User: The target is the hemin receptor from Rhodospirillales.

Target sequence: MDQSDAYDDELPAGIGPHEGRELELMLAGEKPLAMFNDDLPEGMEPPEIAFDPYMAEGRFAKGEVVMPAPGFKNERLRYYFYALPGEEWRTARMIEILRGLIEQHLPTTPELETETGRLLGYDDADIQVFLDRFFRPEK

Starting nanobody, numbered sequentially: EVQLVESGGGLVQPGGSLTLSCAASGFTISAANSAWYRQAPGKKRELVAFIGTDGSTYYMDSVKGRFTISRDNAKNSVYLQMNSLRAEDTAVYYCAAEEPFTLVDSWGQGTLVTVSS

Predicted structure:
Amino acid sequence: MDQSDAYDDELPAGIGPHEGRELELMLAGEKPLAMFNDDLPEGMEPPEIAFDPYMAEGRFAKGEVVMPAPGFKNERLRYYFYALPGEEWRTARMIEILRGLIEQHLPTTPELETETGRLLGYDDADIQVFLDRFFRPEK
Amino acid sequence: EVQLVESGGGLVQPGGSLTLSCAASGFTISAANSAWYRQAPGKKRELVAFIGTDGSTYYMDSVKGRFTISRDNAKNSVYLQMNSLRAEDTAVYYCAAEEPFTLVDSWGQGTLVTVSS
Repeated sequence: MDQSDAYDDELPAGIGPHEGRELELMLAGEKPLAMFNDDLPEGMEPPEIAFDPYMAEGRFAKGEVVMPAPGFKNERLRYYFYALPGEEWRTARMIEILRGLIEQHLPTTPELETETGRLLGYDDADIQVFLDRFFRPEK
Repeated sequence: EVQLVESGGGLVQPGGSLTLSCAASGFTISAANSAWYRQAPGKKRELVAFIGTDGSTYYMDSVKGRFTISRDNAKNSVYLQMNSLRAEDTAVYYCAAEEPFTLVDSWGQGTLVTVSS
């Protein structure tokens, strides 16, 4: 396993190296924005419980938006965000992207996913690995 | 374009079995967290089963031991094996796959499962 190339199947569940590590990376100042939603299996602890205590310390700026739940009429889904101080613009841009995808039914693209990954603090090499795996045509 | 197509639904007696299939096109299913949801008329959707890119799984309590989610990367597909079916399992079943960074799900049109004598 080549540790210098980080993205060969080394990651646990989820889509990238930050899943499950968002709080630790943000507390270390290595991740400027985390995003979550309320679509959580019953019995799983919401990430909000672990993040919210740090709001009293001024460690994060919290944002949220409620939008129609994709795939289900008349249901709503809350998305919520924690940003490092000075990075709140990332929350605003992410909300614009989500509105386009969910309310305006704009298609996702590699370019939009790239922007989203950058907003969340992924570096370009990591983003490219995920996008190559996700958008790669069947060979 | 990203598409998911469910199949395999139908009418089955209580105690019977069905296999639902979800074929993905326009993306690689193993690179996405995937799930089966269901919705009965007049009810909110329920997350039935989940399979992560690392192979981890989750099941709602009422289906544990009866349903199995799996993935076949060669066929670019996710499956739901449903055994010991009950009337309460009657619903439209939807396959969903999570986009890499936006976390907005792509959805199929659904396949109806009816469990009745």

Model: Every structure and binding verdict here is computed, not measured.

User: Binder Phe101 sits among target Glu113, Thr116, Gly117, Leu120, Tyr122, Ile127, Phe130 and Leu131. What does swapping phenylalanine 101 to leucine do?

Model: The mutant is far less likely to bind, by the model, and has no reliable placement. Leucine probably underfills this largely hydrophobic pocket.

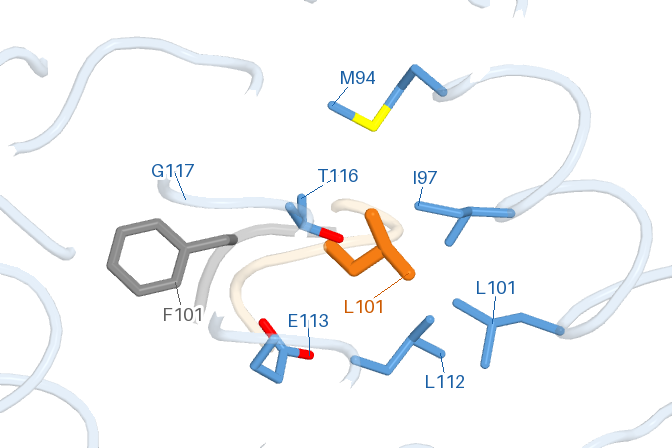
Phenylalanine 101 to leucine is overlaid on the earlier pose near target Glu113 and Thr116, with the old side chain gray, the new orange and the target blue. Dashes in these pictures mark polar contacts in a single prediction; the text follows the consensus of the predictions, so the two can differ.

User: What about phenylalanine 27 to asparagine with proline 100 to asparagine? Both original residues touch target Phe134, and the proline also meets target Glu113.

Model: Predicted binding becomes much less likely, with no trustworthy pose. Losing nonpolar contact around target Phe134 may be responsible, though neither swap is isolated.

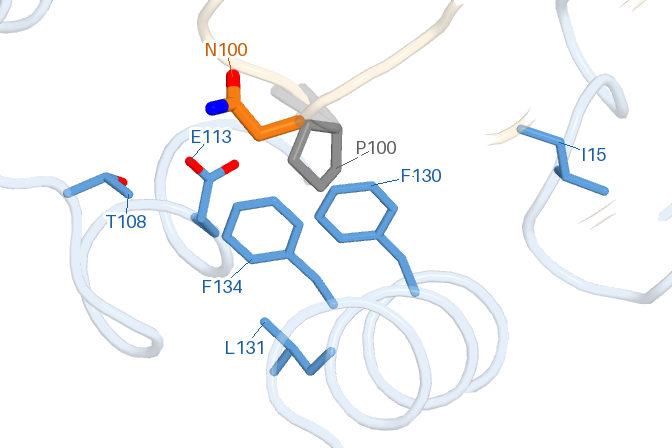
Proline 100 to asparagine is shown with target Glu113 and Phe134.

User: And glycine 26 to tyrosine, where the glycine only grazes target Phe135?

Model: This mutant is more likely to bind, by the model, and becomes the incumbent. The tyrosine lies against target Glu138 and Lys139 and forms a backbone hydrogen bond with target Arg136, plausibly extending the interface along the target's tail.

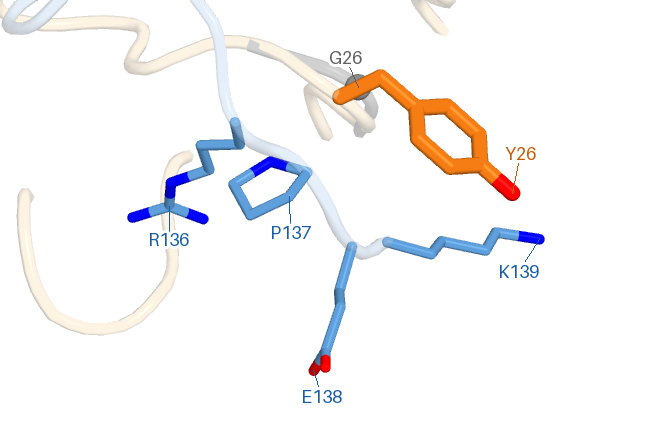
Glycine 26 to tyrosine appears beside target Arg136, Glu138 and Lys139.

User: How does phenylalanine 27 to glutamine fare, given the ring's contact with target Phe134?

Model: The model makes binding far less likely and finds no convincing pose. This CDR1 ring may support both the contact and the loop's shape in a way a polar amide cannot.

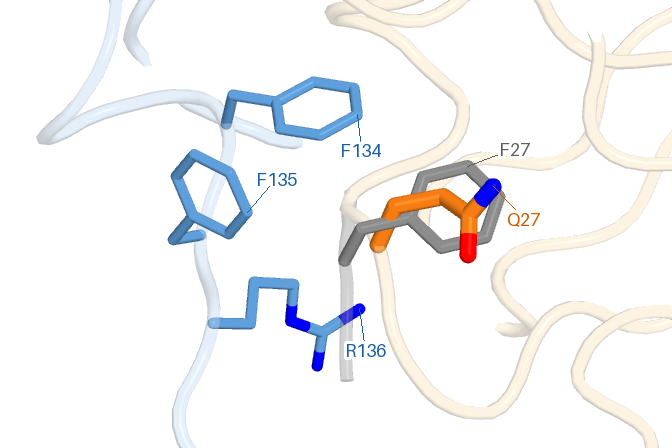
Phenylalanine 27 to glutamine is drawn near target Phe134.

User: Back in the pocket around target Leu120 and Phe130, what about phenylalanine 101 to valine?

Model: Binding is much less likely in the prediction, and no dependable pose emerges. Valine is hydrophobic but presumably too short to span the pocket.

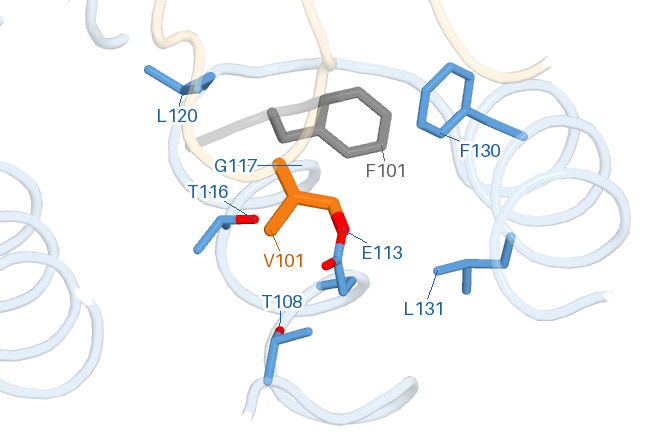
Phenylalanine 101 to valine is shown with target Leu120, Phe130 and Leu131.

User: Binder Val104 rests on target Ile102. What follows from valine 104 to tyrosine?

Model: By the model, it is about as likely to bind, so valine stays. Tyrosine keeps that contact and reaches target Pro70 and Leu101, suggesting room for bulk but little reward.

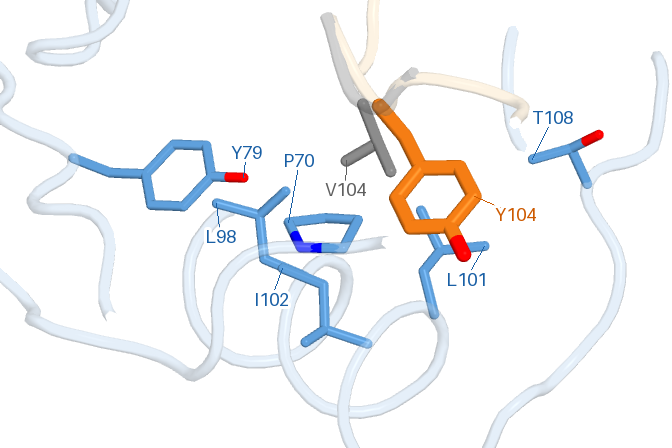
Valine 104 to tyrosine appears with target Pro70, Leu101 and Ile102.

User: What about phenylalanine 101 to histidine, in the pocket lined by target Ile127 and Phe130?

Model: The mutant is far less likely to bind, by the model, and cannot be placed with confidence. Alongside leucine and valine, this smaller, more polar ring suggests the pocket needs both size and hydrophobicity.

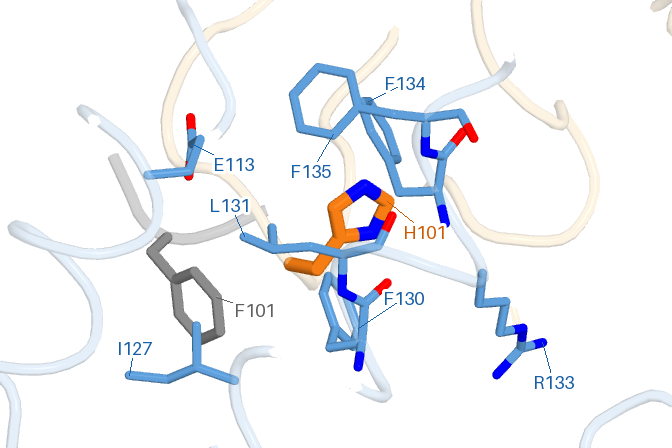
Phenylalanine 101 to histidine is overlaid on the earlier pose near target Ile127 and Phe130.

User: The incumbent's Pro100 touches target Glu113, Phe130 and Phe134. How about proline 100 to lysine?

Model: The model rates it less likely to bind. Lysine retains only target Phe130, and the binder shifts, losing contact with target Lys139. Proline's rigidity may help position CDR3.

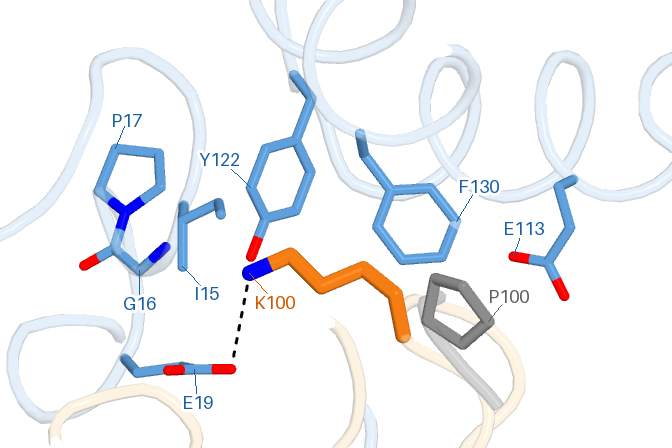
Proline 100 to lysine is drawn with target Glu113 and Phe130.

User: Suppose tyrosine 58 to glycine accompanies aspartate 105 to lysine. The tyrosine touches target Pro41 and hydrogen-bonds to target Glu42's backbone, while the aspartate lies near target Asp39.

Model: Binding is more likely, by the model, so both swaps join the incumbent. Binder Lys105 forms a salt bridge with target Asp39, while binder Gly58 merely brushes target Pro41 and Met44. Turning repulsion into attraction is a plausible reason, but neither swap can take sole credit.

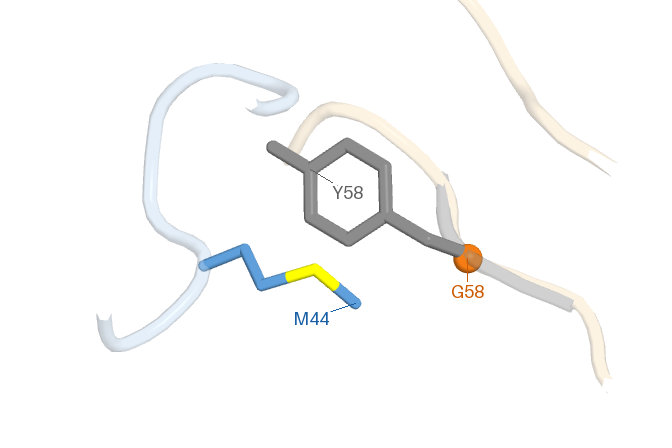
Tyrosine 58 to glycine appears near target Met44, with the old binder overlaid on the new pose.

User: What about tyrosine 26 to glycine plus alanine 31 to lysine? Here the tyrosine touches target Lys139, and the alanine target Arg133 and Phe134.

Model: Together they make predicted binding far less likely. Glycine scarcely reaches the target's tail, and lysine keeps alanine's contacts but brings positive charge close to target Arg133. Lost packing and repulsion could both contribute.

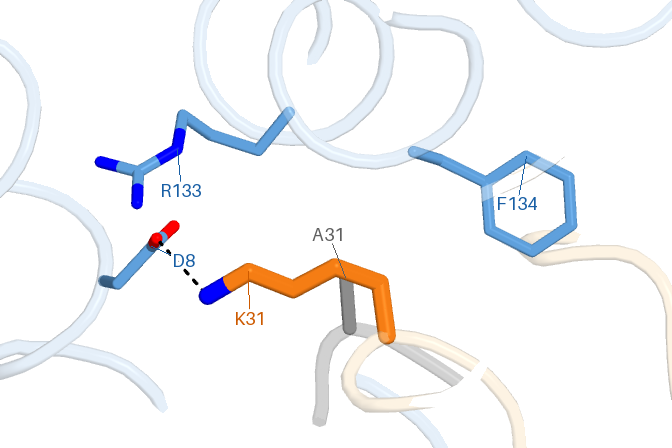
Alanine 31 to lysine is shown beside target Arg133 and Phe134.

User: Binder Glu99 contacts target Thr108 and Phe134, close to target Glu113. What does glutamate 99 to alanine do?

Model: The model finds this mutant more likely to bind, making it the incumbent. Alanine hardly touches those residues, so the gain probably comes from relieving repulsion between the glutamates.

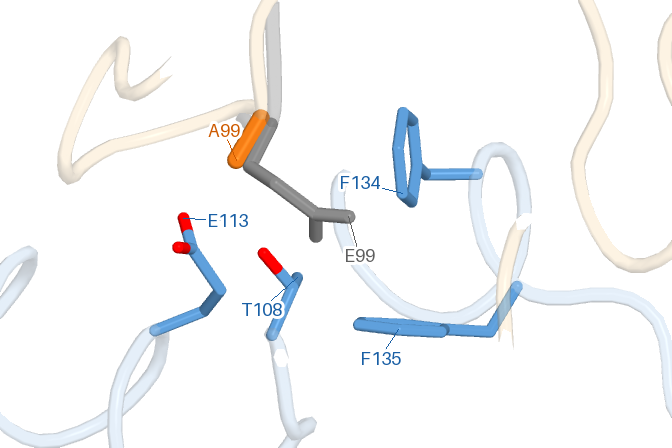
Glutamate 99 to alanine is drawn with target Thr108, Glu113 and Phe134.

User: And glutamate 98 to arginine with proline 100 to leucine? The glutamate skims target Phe134, while the proline rests against target Glu113 and Phe134.

Model: This mutant is much less likely to bind, by the model. Arginine gains a salt bridge to target Glu19, and leucine contacts target Phe130, Leu131 and Phe134, but binder Phe101 loses target Leu131. Removing proline may distort the loop, although arginine's share is unknown.

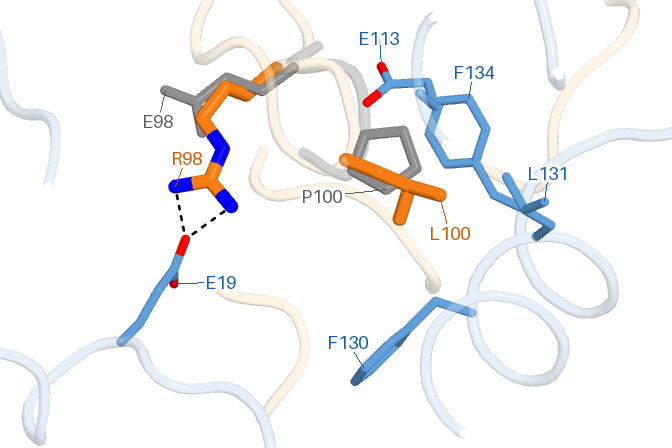
Glutamate 98 to arginine and proline 100 to leucine appear with target Glu19, Phe130 and Leu131.

User: What about tyrosine 26 to glycine alone? The tyrosine now touches target Glu138 and Lys139 and shares a backbone hydrogen bond with target Arg136.

Model: Modelled binding is less likely. Glycine holds no lasting target contact, supporting the idea that tyrosine secures the tail.

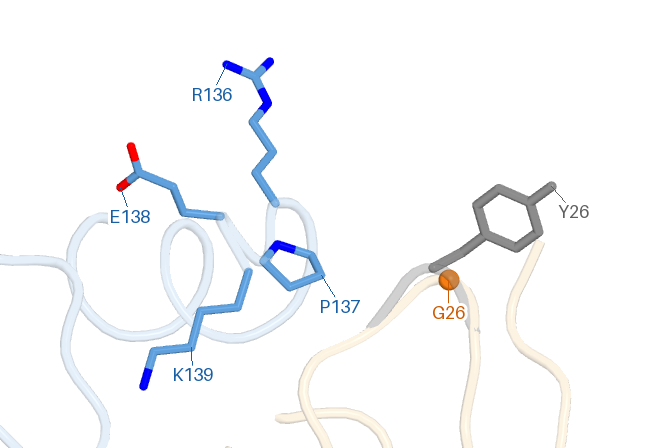
Tyrosine 26 to glycine is shown near target Arg136, Glu138 and Lys139.

User: Binder Thr28 hydrogen-bonds to target Arg133, Phe134 and Arg136. How does threonine 28 to arginine compare?

Model: The predicted likelihood of binding is essentially unchanged, so threonine remains. Arginine hydrogen-bonds to the target's backbone from Asp132 through Phe135 and leans on target Arg136. The cost of ordering a long side chain may offset the added bonds.

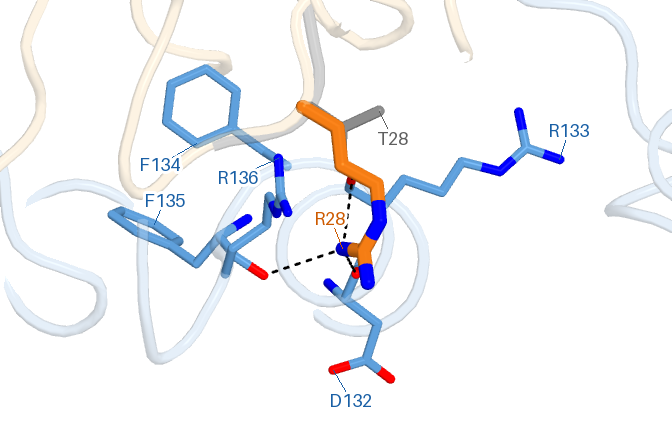
Threonine 28 to arginine is drawn with target Asp132 through Arg136.

User: What happens with alanine 31 to asparagine plus valine 104 to glycine? The alanine meets target Arg133 and Phe134, and the valine target Leu101 and Ile102.

Model: By the model, binding is far less likely. Asparagine makes only glancing contact, glycine makes none consistently, and the pose moves, costing binder Tyr26 its backbone hydrogen bond. Lost packing at either site could explain it.

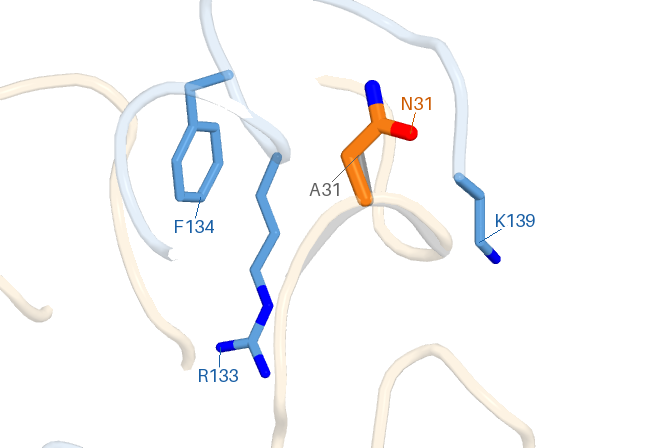
Alanine 31 to asparagine appears near target Arg133 and Phe134, with the old binder overlaid on the new pose.

User: Which design is best overall, and what does this target want?

Model: The incumbent combines glycine 26 to tyrosine, tyrosine 58 to glycine, glutamate 99 to alanine and aspartate 105 to lysine. By the model, it is far more likely to bind than the start, with a confidently predicted interface.

Its sequence: EVQLVESGGGLVQPGGSLTLSCAASYFTISAANSAWYRQAPGKKRELVAFIGTDGSTGYMDSVKGRFTISRDNAKNSVYLQMNSLRAEDTAVYYCAAEAPFTLVKSWGQGTLVTVSS

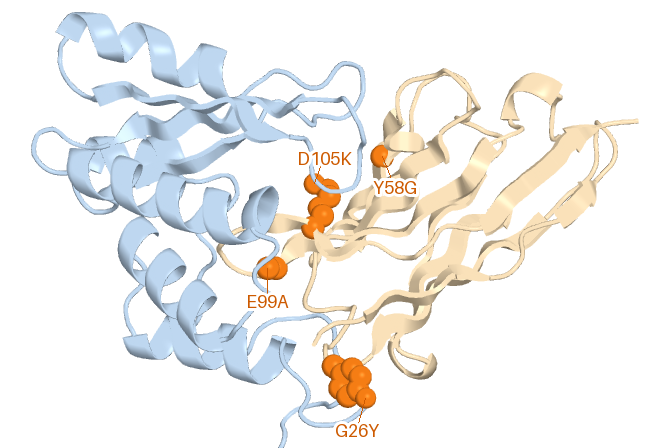
The whole complex shows the target in pale blue and the binder in pale orange, with side chains that differ from the start as orange spheres.

The predictions favor a binder with Phe101 filling the hydrophobic pocket between the target's helices, a rigid Pro100 beside it, and an aromatic Phe27 against target Phe134. They also favor binder Tyr26 along the target's tail and a small, neutral residue at binder position 99, near target Glu113.

Paired swaps give less certain support to binder Lys105 opposite target Asp39, together with binder Gly58, and to keeping binder Ala31 small. Binder position 104 accepts valine or tyrosine against target Ile102, and position 28 accepts threonine or arginine for hydrogen bonding. The binder's framework residues Tyr37, Arg45 and Trp107 surround target Phe72, though no swap tests them.

The predictions argue against smaller or more polar residues at binder positions 27 and 101, replacing the proline at 100, glycine at 26 and possibly 104, and like charges facing target Glu113 or, more tentatively, target Asp39 and Arg133.